Interviewer: The target is a bacterial acylphosphatase, a small enzyme that splits acyl phosphates. Its sequence, which may be one domain of a longer protein, is MRYKVRFEGIVQGVGFRYEVYQIATQLKLTGWVRNEMDGSVLCEVQGTNKKIEYLINHLYQVPRFQIDSVIKEEIPIKNESSFRMAN
The starting binder is an antibody Fv, a VH paired with a VL: VH: EVQLVESGAEVKKPGSSVKVSCMASGGSFSDSAISWVRQAPGQGLEWMGGILRYLEVANYAQKFQGRVTITADASTSTVYMELSSLRSEDTAVYYCAREHSEGTRGFLYYLFDVWGQGTTVTVSS VL: QSALTQPASLSGSPGQSITISCSGSSSDFGFYFDVSWYQQHPGKAPKLIIYDVNKRPSGVSDRLSGSKSGTTASLTISGLQAEDEADYYCSSFDIGPLVVFGGGTKLTVL

Modelled complex:
């Protein structure tokens, strides 16, 4: 499965992209994460649903992040070999 | 109280493989990460890799990629580390270690609060 | 070479305070440098003594304290005792699935 995921809240300037990158890499997920100009963080993530849910649940547990909403939309799969920070 | 109990000492020849076990006793199998850390005589600690047992995801230090395999058996609460193509410089004490259970953070903190007793592996011709 | 730099050895006298440093590369750990510390006596497994920079697990003496400034973490042992003679390792994580240990500091109590 591949998802476009938007995280809203206090998610910029707090190491959020780095945490997403690190967890996604450890879980062998593919995709990317970037800061958006509106203060949100946008992510495309591909892998099993079990791993993607683990990633999102982990991010809720990091005390310095305040996630006010998560908007998840299924998108077509892509052929990628890694997870990267796009900015 | 939870303890990690490792298999006994091993003497191996160069080119062979070793498989060390790490069994959790006094507790239940959990989704906490189990890592393998080795220490050659007179040297420091070196992380080899770890496994998230629930997700069956293993990660390895680049130095050991291709030579190490970490697996888990939930039915016996045991994690295994297998190191292949042994050389004399692989002579070390091999520790398994469990991630700190007080955290709400999983694999990422690598905070090892419970350690096995260590397994001495000697590689000699 | 470890990505975390510690002095190879330090010594102190009973009753003194000593500080062991652990320096990471600023670009590798940056803003979110979290550090743990381990104590290892000869022939024993390492023991976690400090986590999250400055927190002590249950049963660890309050003579041991941790701090951080930038990418340098410090372990301070006050009121040195003979039992503090051990090897000390800092640890952190790096970008990607890596656990990093410092090279270790041999502490001698004279």
């Amino acid at each position: 499965m591949r998802y476009k995921v938007r995280f809203e809240g206090i998610v910029q300037g707090v190491g959020f992209r780095y945490e997403v990158y690190q967890i996604a890499t450890q879980l062998k997920l593919t995709g990317w994460v970037r800061n958006e100009m509106d203060g949100s963080v946008l992510c495309e993530v591909q892998g099993t649903n079990k791993k993607i849910e683990y990633l999102i649940n982990h991010l809720y547990q990091v005390p310095r992040f305040q996630i006010d909403s998560v908007i998840k939309e299924e998108i077509p799969i892509k052929n990628e070999s890694s997870f990267r920070m796009a900015n | 109280e939870v303890q990690l109990v490792e298999s006994g000492a091993e003497v191996k020849k160069p080119g062979s493989s070793v498989k060390v076990s790490c069994m959790a006793s006094g507790g239940s199998f959990s989704d906490s990460a189990i890592s393998w850390v080795r220490q050659a005589p007179g040297q420091g600690l070196e992380w080899m890799g770890g496994i998230l047992r629930y997700l069956e995801v293993a990660n390895y230090a680049q130095k050991f990629q291709g030579r190490v395999t970490i697996t888990a058996d939930a039915s016996t609460s045991t994690v295994y580390m297998e190191l292949s193509s042994l050389r004399s410089e692989d002579t070390a004490v091999y520790y398994c270690a469990r991630e700190h259970s007080e955290g709400t953070r999983g694999f990422l903190y690598y905070l090892f609060d419970v350690w096995g007793q260590g397994t001495t592996v000697t590689v000699s011709s | 070479q470890s990505a975390l730099t510690q002095p190879a050895s330090l010594s102190g006298s009973p009753g003194q305070s000593i500080t062991i440093s652990c320096s990471g590369s600023s670009s590798d750990f940056g803003f979110y440098f979290d550090v743990s510390w381990y104590q290892q006596h000869p022939g024993k497994a390492p023991k976690l003594i400090i986590y999250d920079v400055n927190k002590r697990p249950s049963g660890v003496s309050d003579r041991l304290s941790g701090s951080k400034s930038g990418t340098t973490a410090s372990l301070t042992i006050s009121g040195l005792q003979a039992e503090d003679e051990a090897d000390y390792y800092c640890s952190s994580f790096d970008i990607g699935p890596l656990v990093v240990f410092g090279g270790g500091t041999k502490l001698t109590v004279l």
Where on the enzyme does it sit, and how do we know?

Designer: It covers a surface built mostly from helices: Tyr18, Glu19, Tyr21, Gln22, Ile23, Thr25, Gln26 and Leu27 on one stretch, and Lys50, Lys51, Tyr54, His58 and Gln61 on another. Loop residues Val14, Gly15, Lys28, Pro63 and Arg64 complete it. So the site is greasy in places and rich in positive charge. The structures are computed, not measured, and every effect on binding is likewise a calculation, resting on how a structure prediction model rated the interface. Antibody residues are counted straight along each chain.

Interviewer: The starting design is our first template. I need a binder at least as good. Does VL Tyr32Gln, in CDR-L1, clear that bar?

Designer: No, it is predicted to fall short. In the template, VL Tyr32 lies against the target's Val14, Gly15 and Arg64, and its side chain hydrogen-bonds to the backbone of Gly15. The model can't place Gln32 reliably. Glutamine is polar but has no aromatic ring, which probably costs contact here. The template stays.

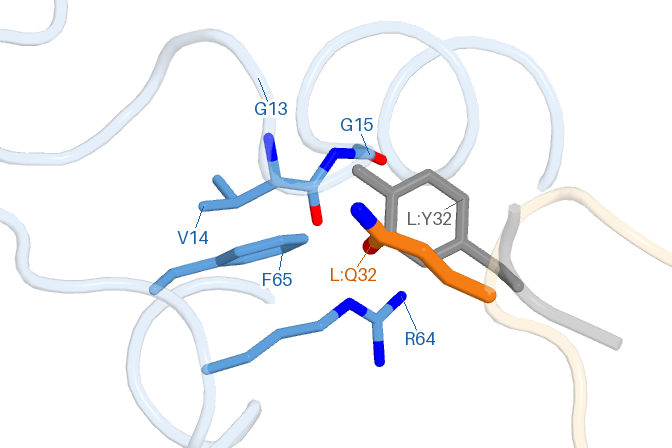
VL Tyr32Gln laid onto the earlier design's pose, with the old side chain in gray, the new one in orange and target residues including Val14, Gly15 and Arg64 in blue. In every panel, a dashed line is a polar contact in that particular model; some don't hold up in repeat predictions, and the text doesn't count them.

Interviewer: What consequence does VH Val57Asp, in CDR-H2, have for binding?

Designer: Essentially none; predicted binding is unchanged. VH Val57 touches the target's Leu27. Asp57 gives that up for salt bridges with the target's Lys28 and Lys51. VH Asn59 also gains a hydrogen bond to Lys28, while VL Phe31 loses its contact with Val14. My inference is that the charge attraction roughly pays for the lost greasy contact. The template stays.

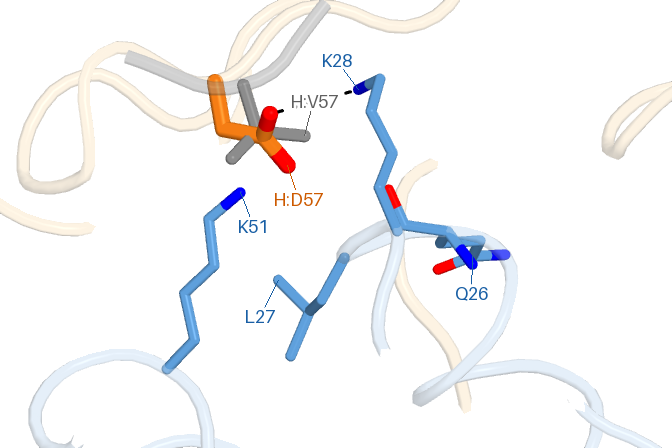
VH Val57Asp beside the target's Gln26, Leu27, Lys28 and Lys51.

Interviewer: Next is VH Gly106Asp, in CDR-H3. Should that design be considered a downgrade from the template?

Designer: Yes, a severe one by prediction. VH Gly106 only brushes the target's His58, and Asp106 has no dependable placement. So little contact is at stake that contacts alone don't explain the size of the drop. Perhaps this spot has no room for a larger, charged side chain. The template stays.

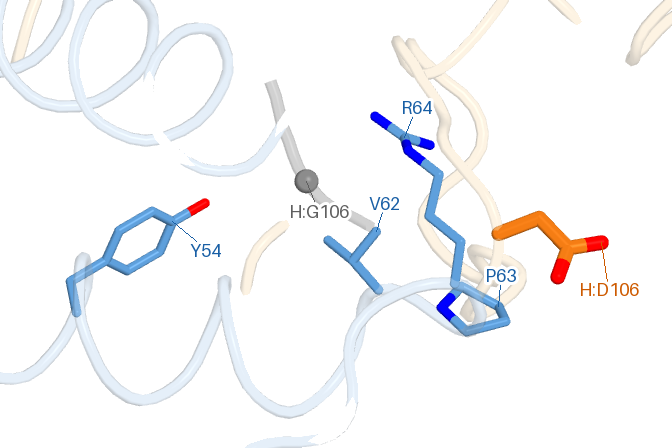
VH Gly106Asp laid onto the earlier design's pose, near the target's Tyr54, Val62, Pro63 and Arg64.

Interviewer: I'm deciding whether to order the VH Arg105Leu design, also in CDR-H3. Better or worse than the template?

Designer: Neither; it is expected to bind about the same. VH Arg105 rests on the target's Pro63 but sits close to Arg64, which carries the same charge. Leu105 has only light contact with the target's Glu19, Val62 and Arg64, and VL Tyr32 loses its contact with Arg64. Relief from the like charges may offset the thinner contact. The template stays.

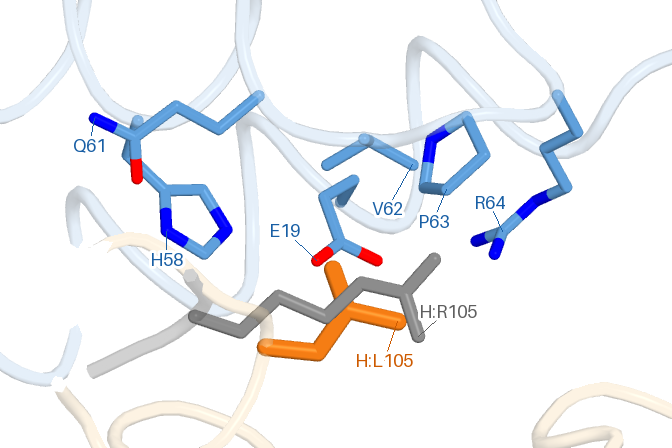
VH Arg105Leu near the target's Glu19, His58, Pro63 and Arg64.

Interviewer: Back to CDR-L1. What verdict would you give VL Tyr32Ser?

Designer: Strongly unfavourable; predicted binding falls a long way. The template's VL Tyr32 has the same contacts with the target's Val14, Gly15 and Arg64 as before, and Ser32 can't be placed with confidence. Serine keeps a hydroxyl but loses the ring, so the bulk of the tyrosine probably matters. The template stays.

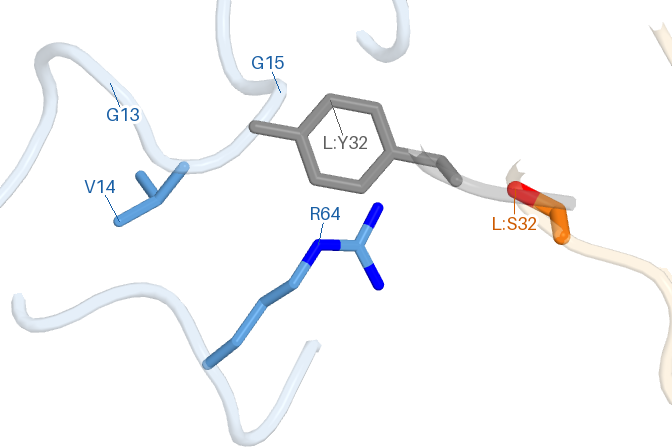
VL Tyr32Ser near the target's Gly13, Val14, Gly15 and Arg64.

Interviewer: Give me a call on a double substitution, VH Val57Leu with VL Tyr32Gly: keep, cut, or indifferent?

Designer: Cut; binding is predicted to be far worse. VH Val57 touches the target's Leu27, and VL Tyr32 holds its place at Val14, Gly15 and Arg64. Neither replacement gets a trustworthy position. Glycine removes the whole tyrosine side chain, a likely loss, but the pair was changed together, so Leu57 can't be judged by itself. The template stays.

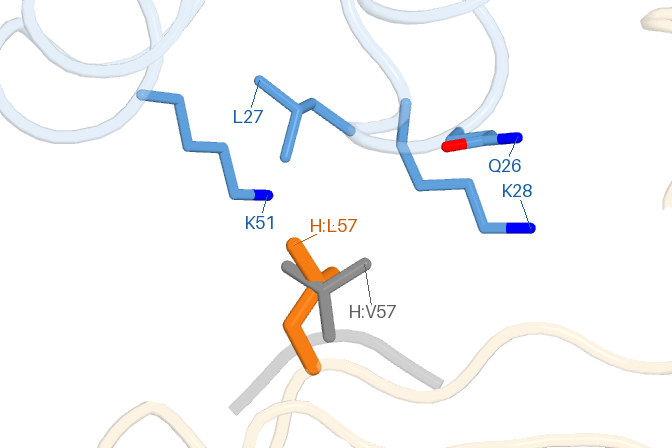
VH Val57Leu laid onto the earlier design's pose, near the target's Gln26, Leu27, Lys28 and Lys51.

Interviewer: I still need something at least as good as the template. Does VH Leu55Val, in CDR-H2, manage it?

Designer: Yes, and it is predicted to surpass it. VH Leu55 sits against the target's Lys50 and Tyr54; Val55 sits against Lys51 instead. Around it, VH Tyr54 now meets the target's Tyr54, VH Asn59 hydrogen-bonds to Lys28, and VH Tyr109 reaches Gln26. VL Tyr32 loses Arg64. The smaller side chain may let the neighbouring residues settle closer. Val55 is carried forward in the new template.

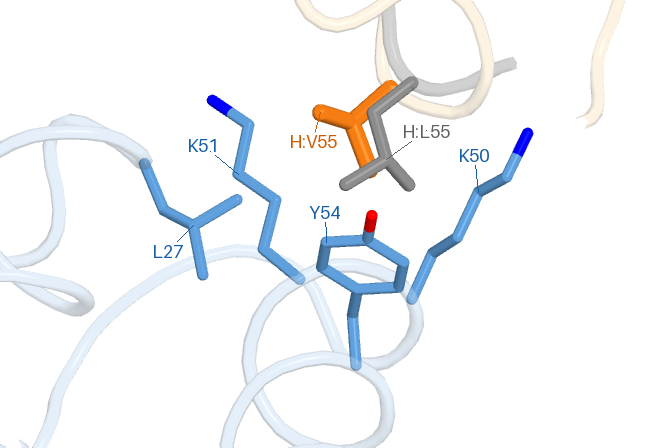
VH Leu55Val near the target's Leu27, Lys50, Lys51 and Tyr54.

Interviewer: What consequence does the pair VH Leu52Glu/Tyr54Asn, in the same loop, have for binding?

Designer: Predicted binding becomes much weaker. VH Leu52 lies on the target's Gln26 and Leu27. VH Tyr54 touches the target's Lys50 and Tyr54, and its backbone hydrogen-bonds to Lys50. Neither new residue is placed reliably. A charged glutamate is probably a poor replacement for leucine beside Leu27, but the two effects can't be separated. The template stays.

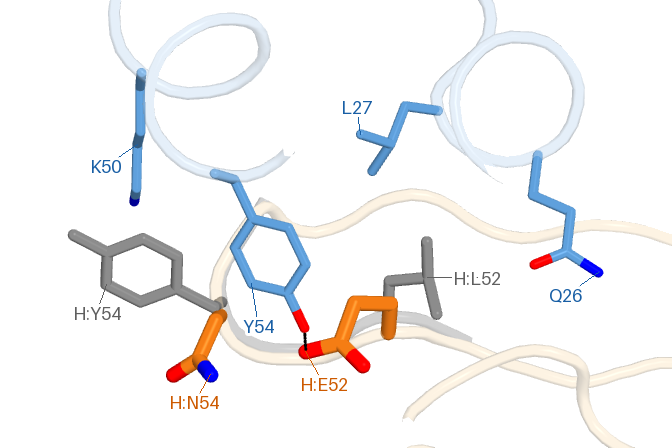
VH Leu52Glu/Tyr54Asn near the target's Gln26, Leu27, Lys50 and Tyr54.

Interviewer: Now position 54 alone. Is the VH Tyr54Lys design a downgrade?

Designer: Yes, a large one by prediction. The tyrosine's contacts are those I just gave, with the target's Lys50 and Tyr54, and Lys54 has no secure placement. It brings a positive charge up to the target's own Lys50, and repulsion is the likely reason. The template stays.

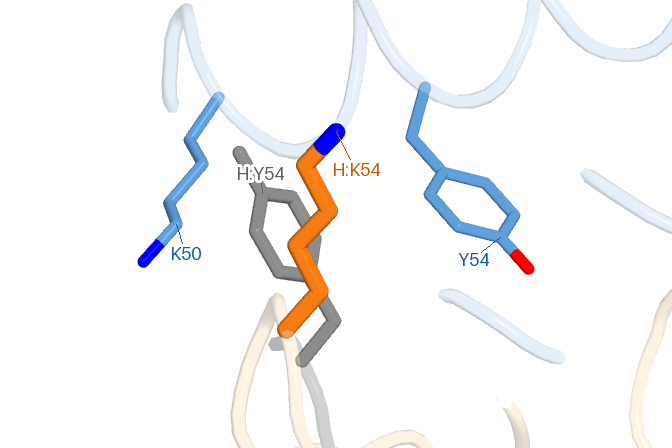
VH Tyr54Lys near the target's Lys50 and Tyr54.

Interviewer: Would you expect the VL Phe33Asp design, in CDR-L1, to bind better or worse than the template?

Designer: Neither; the prediction is about level. Residue 33 has no steady contact with the target, before or after. Elsewhere, VH Tyr110 gains a hydrogen bond and contact with the target's Gln26, VL Phe31 meets Tyr18, and VH Tyr109 loses Gln26. Those gains don't show up as better predicted binding, and the contacts don't say why. The template stays.

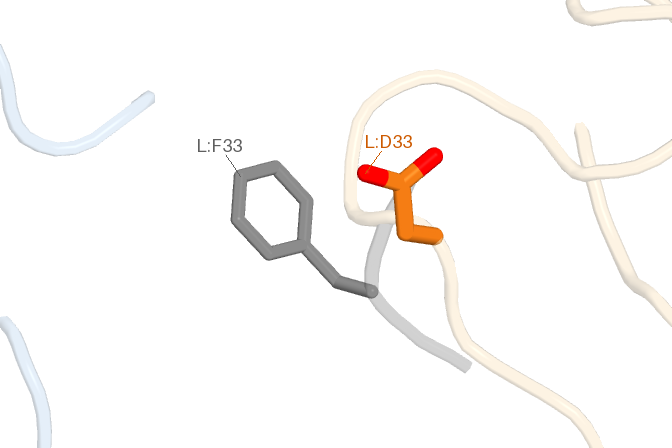
VL Phe33Asp, with the old binder laid onto the new pose and no target residue close enough to draw.

Interviewer: What verdict would you give VL Leu98Phe, in CDR-L3?

Designer: Neutral; predicted binding is flat. VL Leu98 sits against the target's Gln26, and Phe98 keeps that contact and adds Thr25. The larger ring reaches a little further, apparently without much benefit. The template stays.

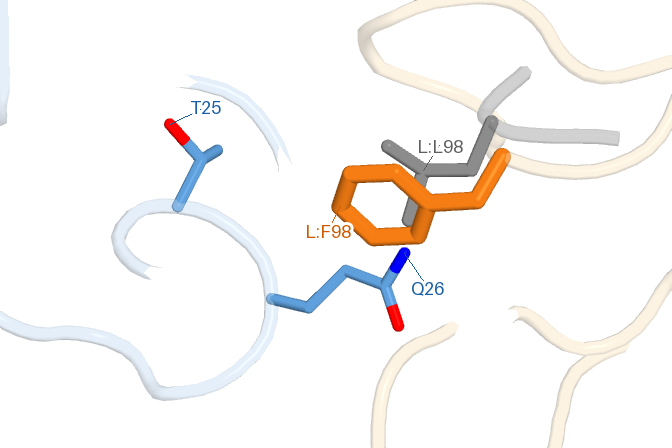
VL Leu98Phe near the target's Thr25 and Gln26.

Interviewer: Keep, cut, or indifferent on VH Tyr54Arg/VL Tyr32Leu?

Designer: Cut; binding is predicted to be far worse. VH Tyr54 has its contacts with the target's Lys50 and Tyr54, and VL Tyr32 now rests on Gly15. Neither replacement is confidently placed. Arg54 would again put positive charge near Lys50, a plausible cost, though the pair hides how much each substitution contributes. The template stays.

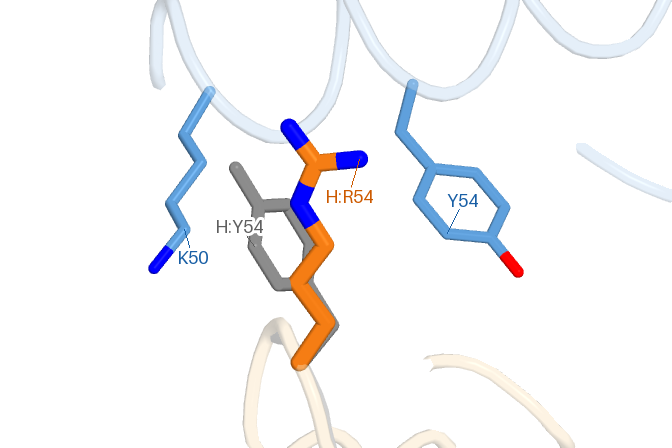
VH Tyr54Arg near the target's Lys50 and Tyr54.

Interviewer: Does VL Phe33Ile at least match the template?

Designer: Yes, and it is predicted to do better. Yet residue 33 has no steady contact with the target as phenylalanine or as isoleucine, so the contacts don't explain the gain. An indirect effect on the shape of CDR-L1 is possible, no more than that. Ile33 joins Val55 in the new template.

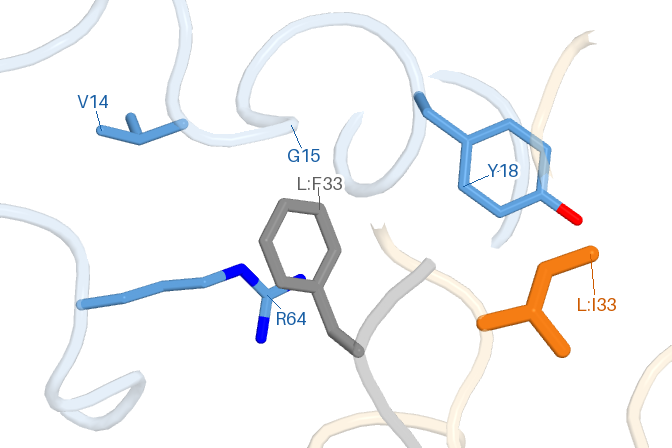
VL Phe33Ile, with the target's Val14, Gly15, Tyr18 and Arg64 nearby.

Interviewer: And VL Phe29Leu, in the same loop: what does it do to binding?

Designer: Binding is predicted to weaken. This is another residue without a steady target contact in either form, so the interface offers no direct reason. Losing the aromatic ring may disturb the loop from within. The template stays.

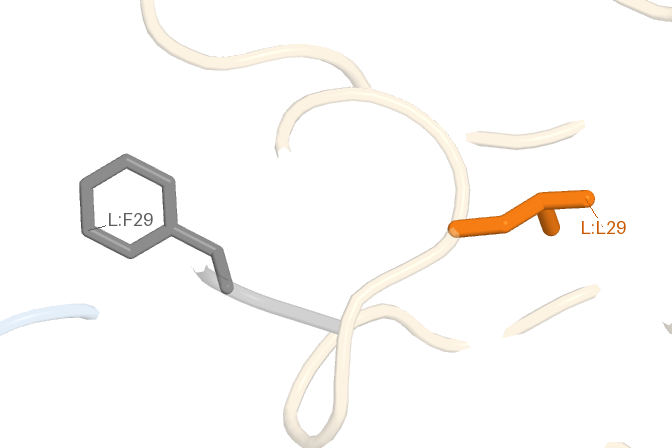
VL Phe29Leu, with the old binder laid onto the new pose and no target residue close enough to draw.

Interviewer: Another pair in CDR-H2: VH Tyr54Glu/Ala58Glu. Upgrade, downgrade, or a lateral move?

Designer: An upgrade, by prediction. Glu54 keeps the backbone hydrogen bond to the target's Lys50 and the contact with the target's Tyr54, though it no longer rests on Lys50. Residue 58 only grazes the target's Lys28, before and after. Negative charge near these lysines is a likely help, but neither glutamate can take the credit alone. Both are carried forward, with Val55 and Ile33.

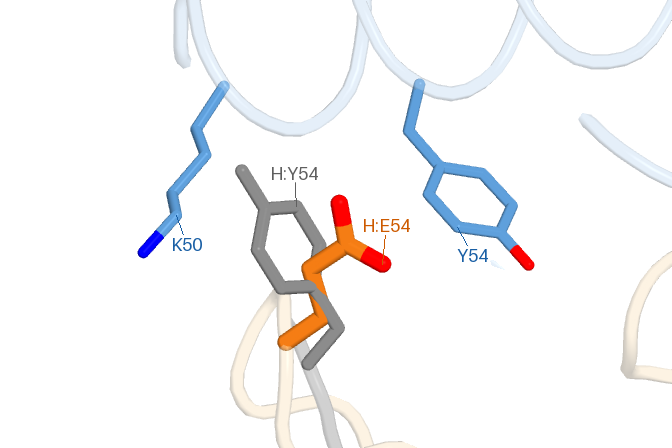
VH Tyr54Glu near the target's Lys50 and Tyr54.

Interviewer: Should I order the VH Tyr109Val design, in CDR-H3? Is it better or worse than the template?

Designer: Worse; predicted binding drops sharply. VH Tyr109 touches the target's Glu19 and His58 and hydrogen-bonds to both. Val109 merely grazes Glu53, and the whole pose changes. Valine is smaller and its side chain can't hydrogen-bond, which probably removes an anchor. The template stays.

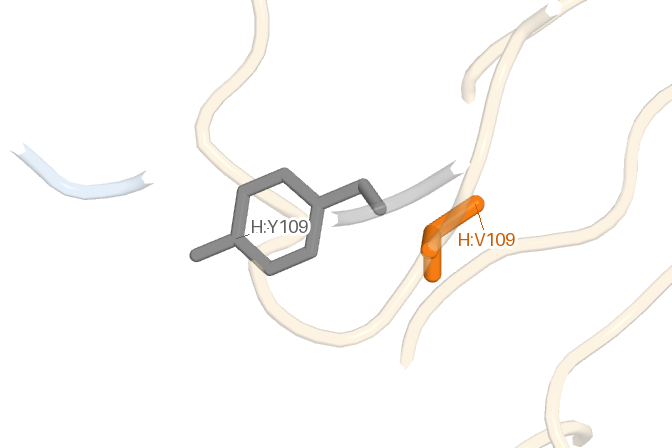
VH Tyr109Val, with the old binder laid onto the new pose and no target residue close enough to draw.

Interviewer: What verdict for VH Thr104Asn, in the same loop?

Designer: Neutral; binding is predicted to hold level. VH Thr104 rests on the target's Pro63, and Asn104 has only a faint contact there. That contact probably contributes little. The template stays.

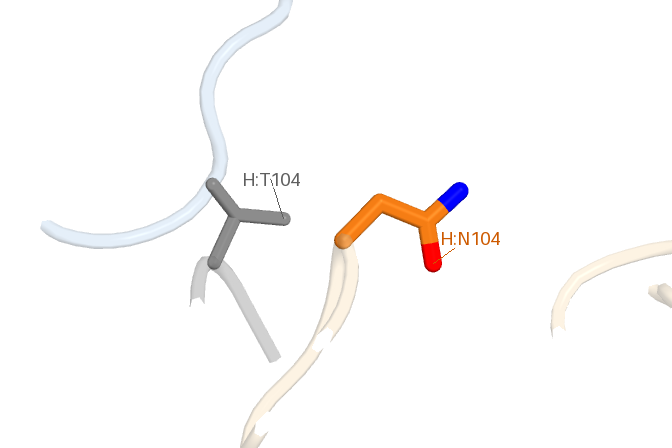
VH Thr104Asn, with the old binder laid onto the new pose and no target residue close enough to draw.

Interviewer: And your call on VH Ser101Glu, at the start of CDR-H3?

Designer: Cut; predicted binding is far worse. Residue 101 has no steady target contact in either form. The backbone of VH Glu58 gains a hydrogen bond to the target's Lys28, and VH Thr104 loses Pro63. Those small shifts don't account for so large a drop; a bulky charge may upset the loop itself. The template stays.

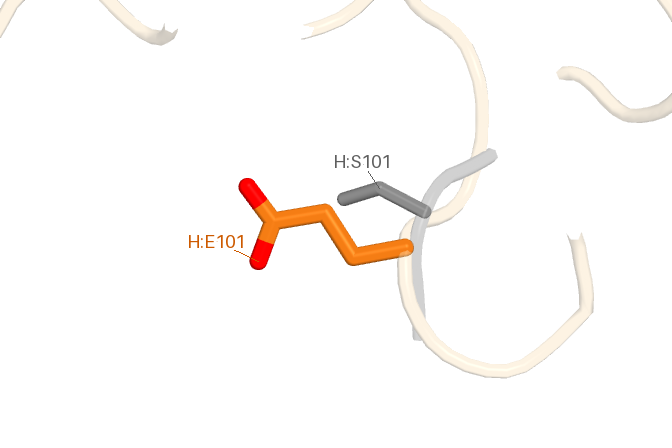
VH Ser101Glu, with no target residue close enough to draw.

Interviewer: So which design stands at the end?

Designer: The one carrying VH Tyr54Glu/Leu55Val/Ala58Glu and VL Phe33Ile. It is predicted to bind far better than the starting design, with moderate confidence in its interface: VH: EVQLVESGAEVKKPGSSVKVSCMASGGSFSDSAISWVRQAPGQGLEWMGGILREVEVENYAQKFQGRVTITADASTSTVYMELSSLRSEDTAVYYCAREHSEGTRGFLYYLFDVWGQGTTVTVSS VL: QSALTQPASLSGSPGQSITISCSGSSSDFGFYIDVSWYQQHPGKAPKLIIYDVNKRPSGVSDRLSGSKSGTTASLTISGLQAEDEADYYCSSFDIGPLVVFGGGTKLTVL

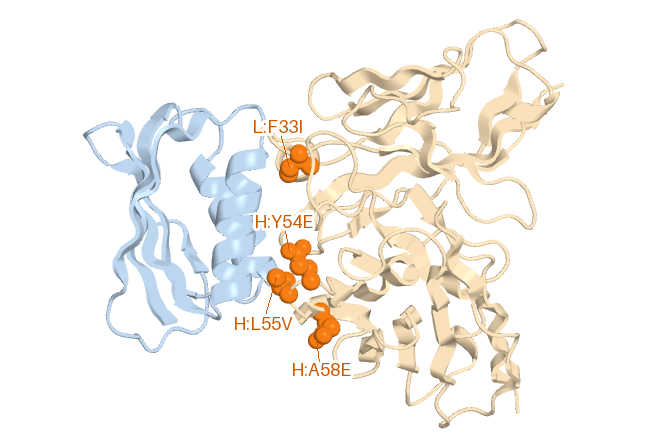
The whole complex, with the target in pale blue, the binder in pale orange and the side chains that differ from the start as orange spheres.

Interviewer: What does this target want from a binder?

Designer: The predictions favor two tyrosines above all. VL Tyr32 sits at the target's Val14 and Gly15, and nothing tried there holds up: glutamine and serine lose alone, glycine and leucine lose within pairs. VH Tyr109 reaches the target's Glu19 and His58, and valine is a poor substitute.

In CDR-H2, the chemistry should answer the target's lysines. At VH 54, lysine is strongly disfavored, and arginine fails within a pair. Glutamate does well there, though it arrived together with Glu58. Valine beats leucine at VH 55. At VH 57, valine and aspartate come out level, while leucine was never tested alone.

Interviewer: And what should a designer avoid?

Designer: Adding positive charge beside Lys50, and putting acids at VH Gly106 or Ser101, even though those residues make little or no contact. VL 29 and 33 also matter without steady contact: leucine hurts at 29, and isoleucine helps at 33, where aspartate is neutral. VH 104 and 105 and VL 98 tolerated the one change tried at each. VH Asn59, Leu108 and Tyr110 and VL Phe93 and Ile95 touch the target in the final model but were never varied, so their importance remains open.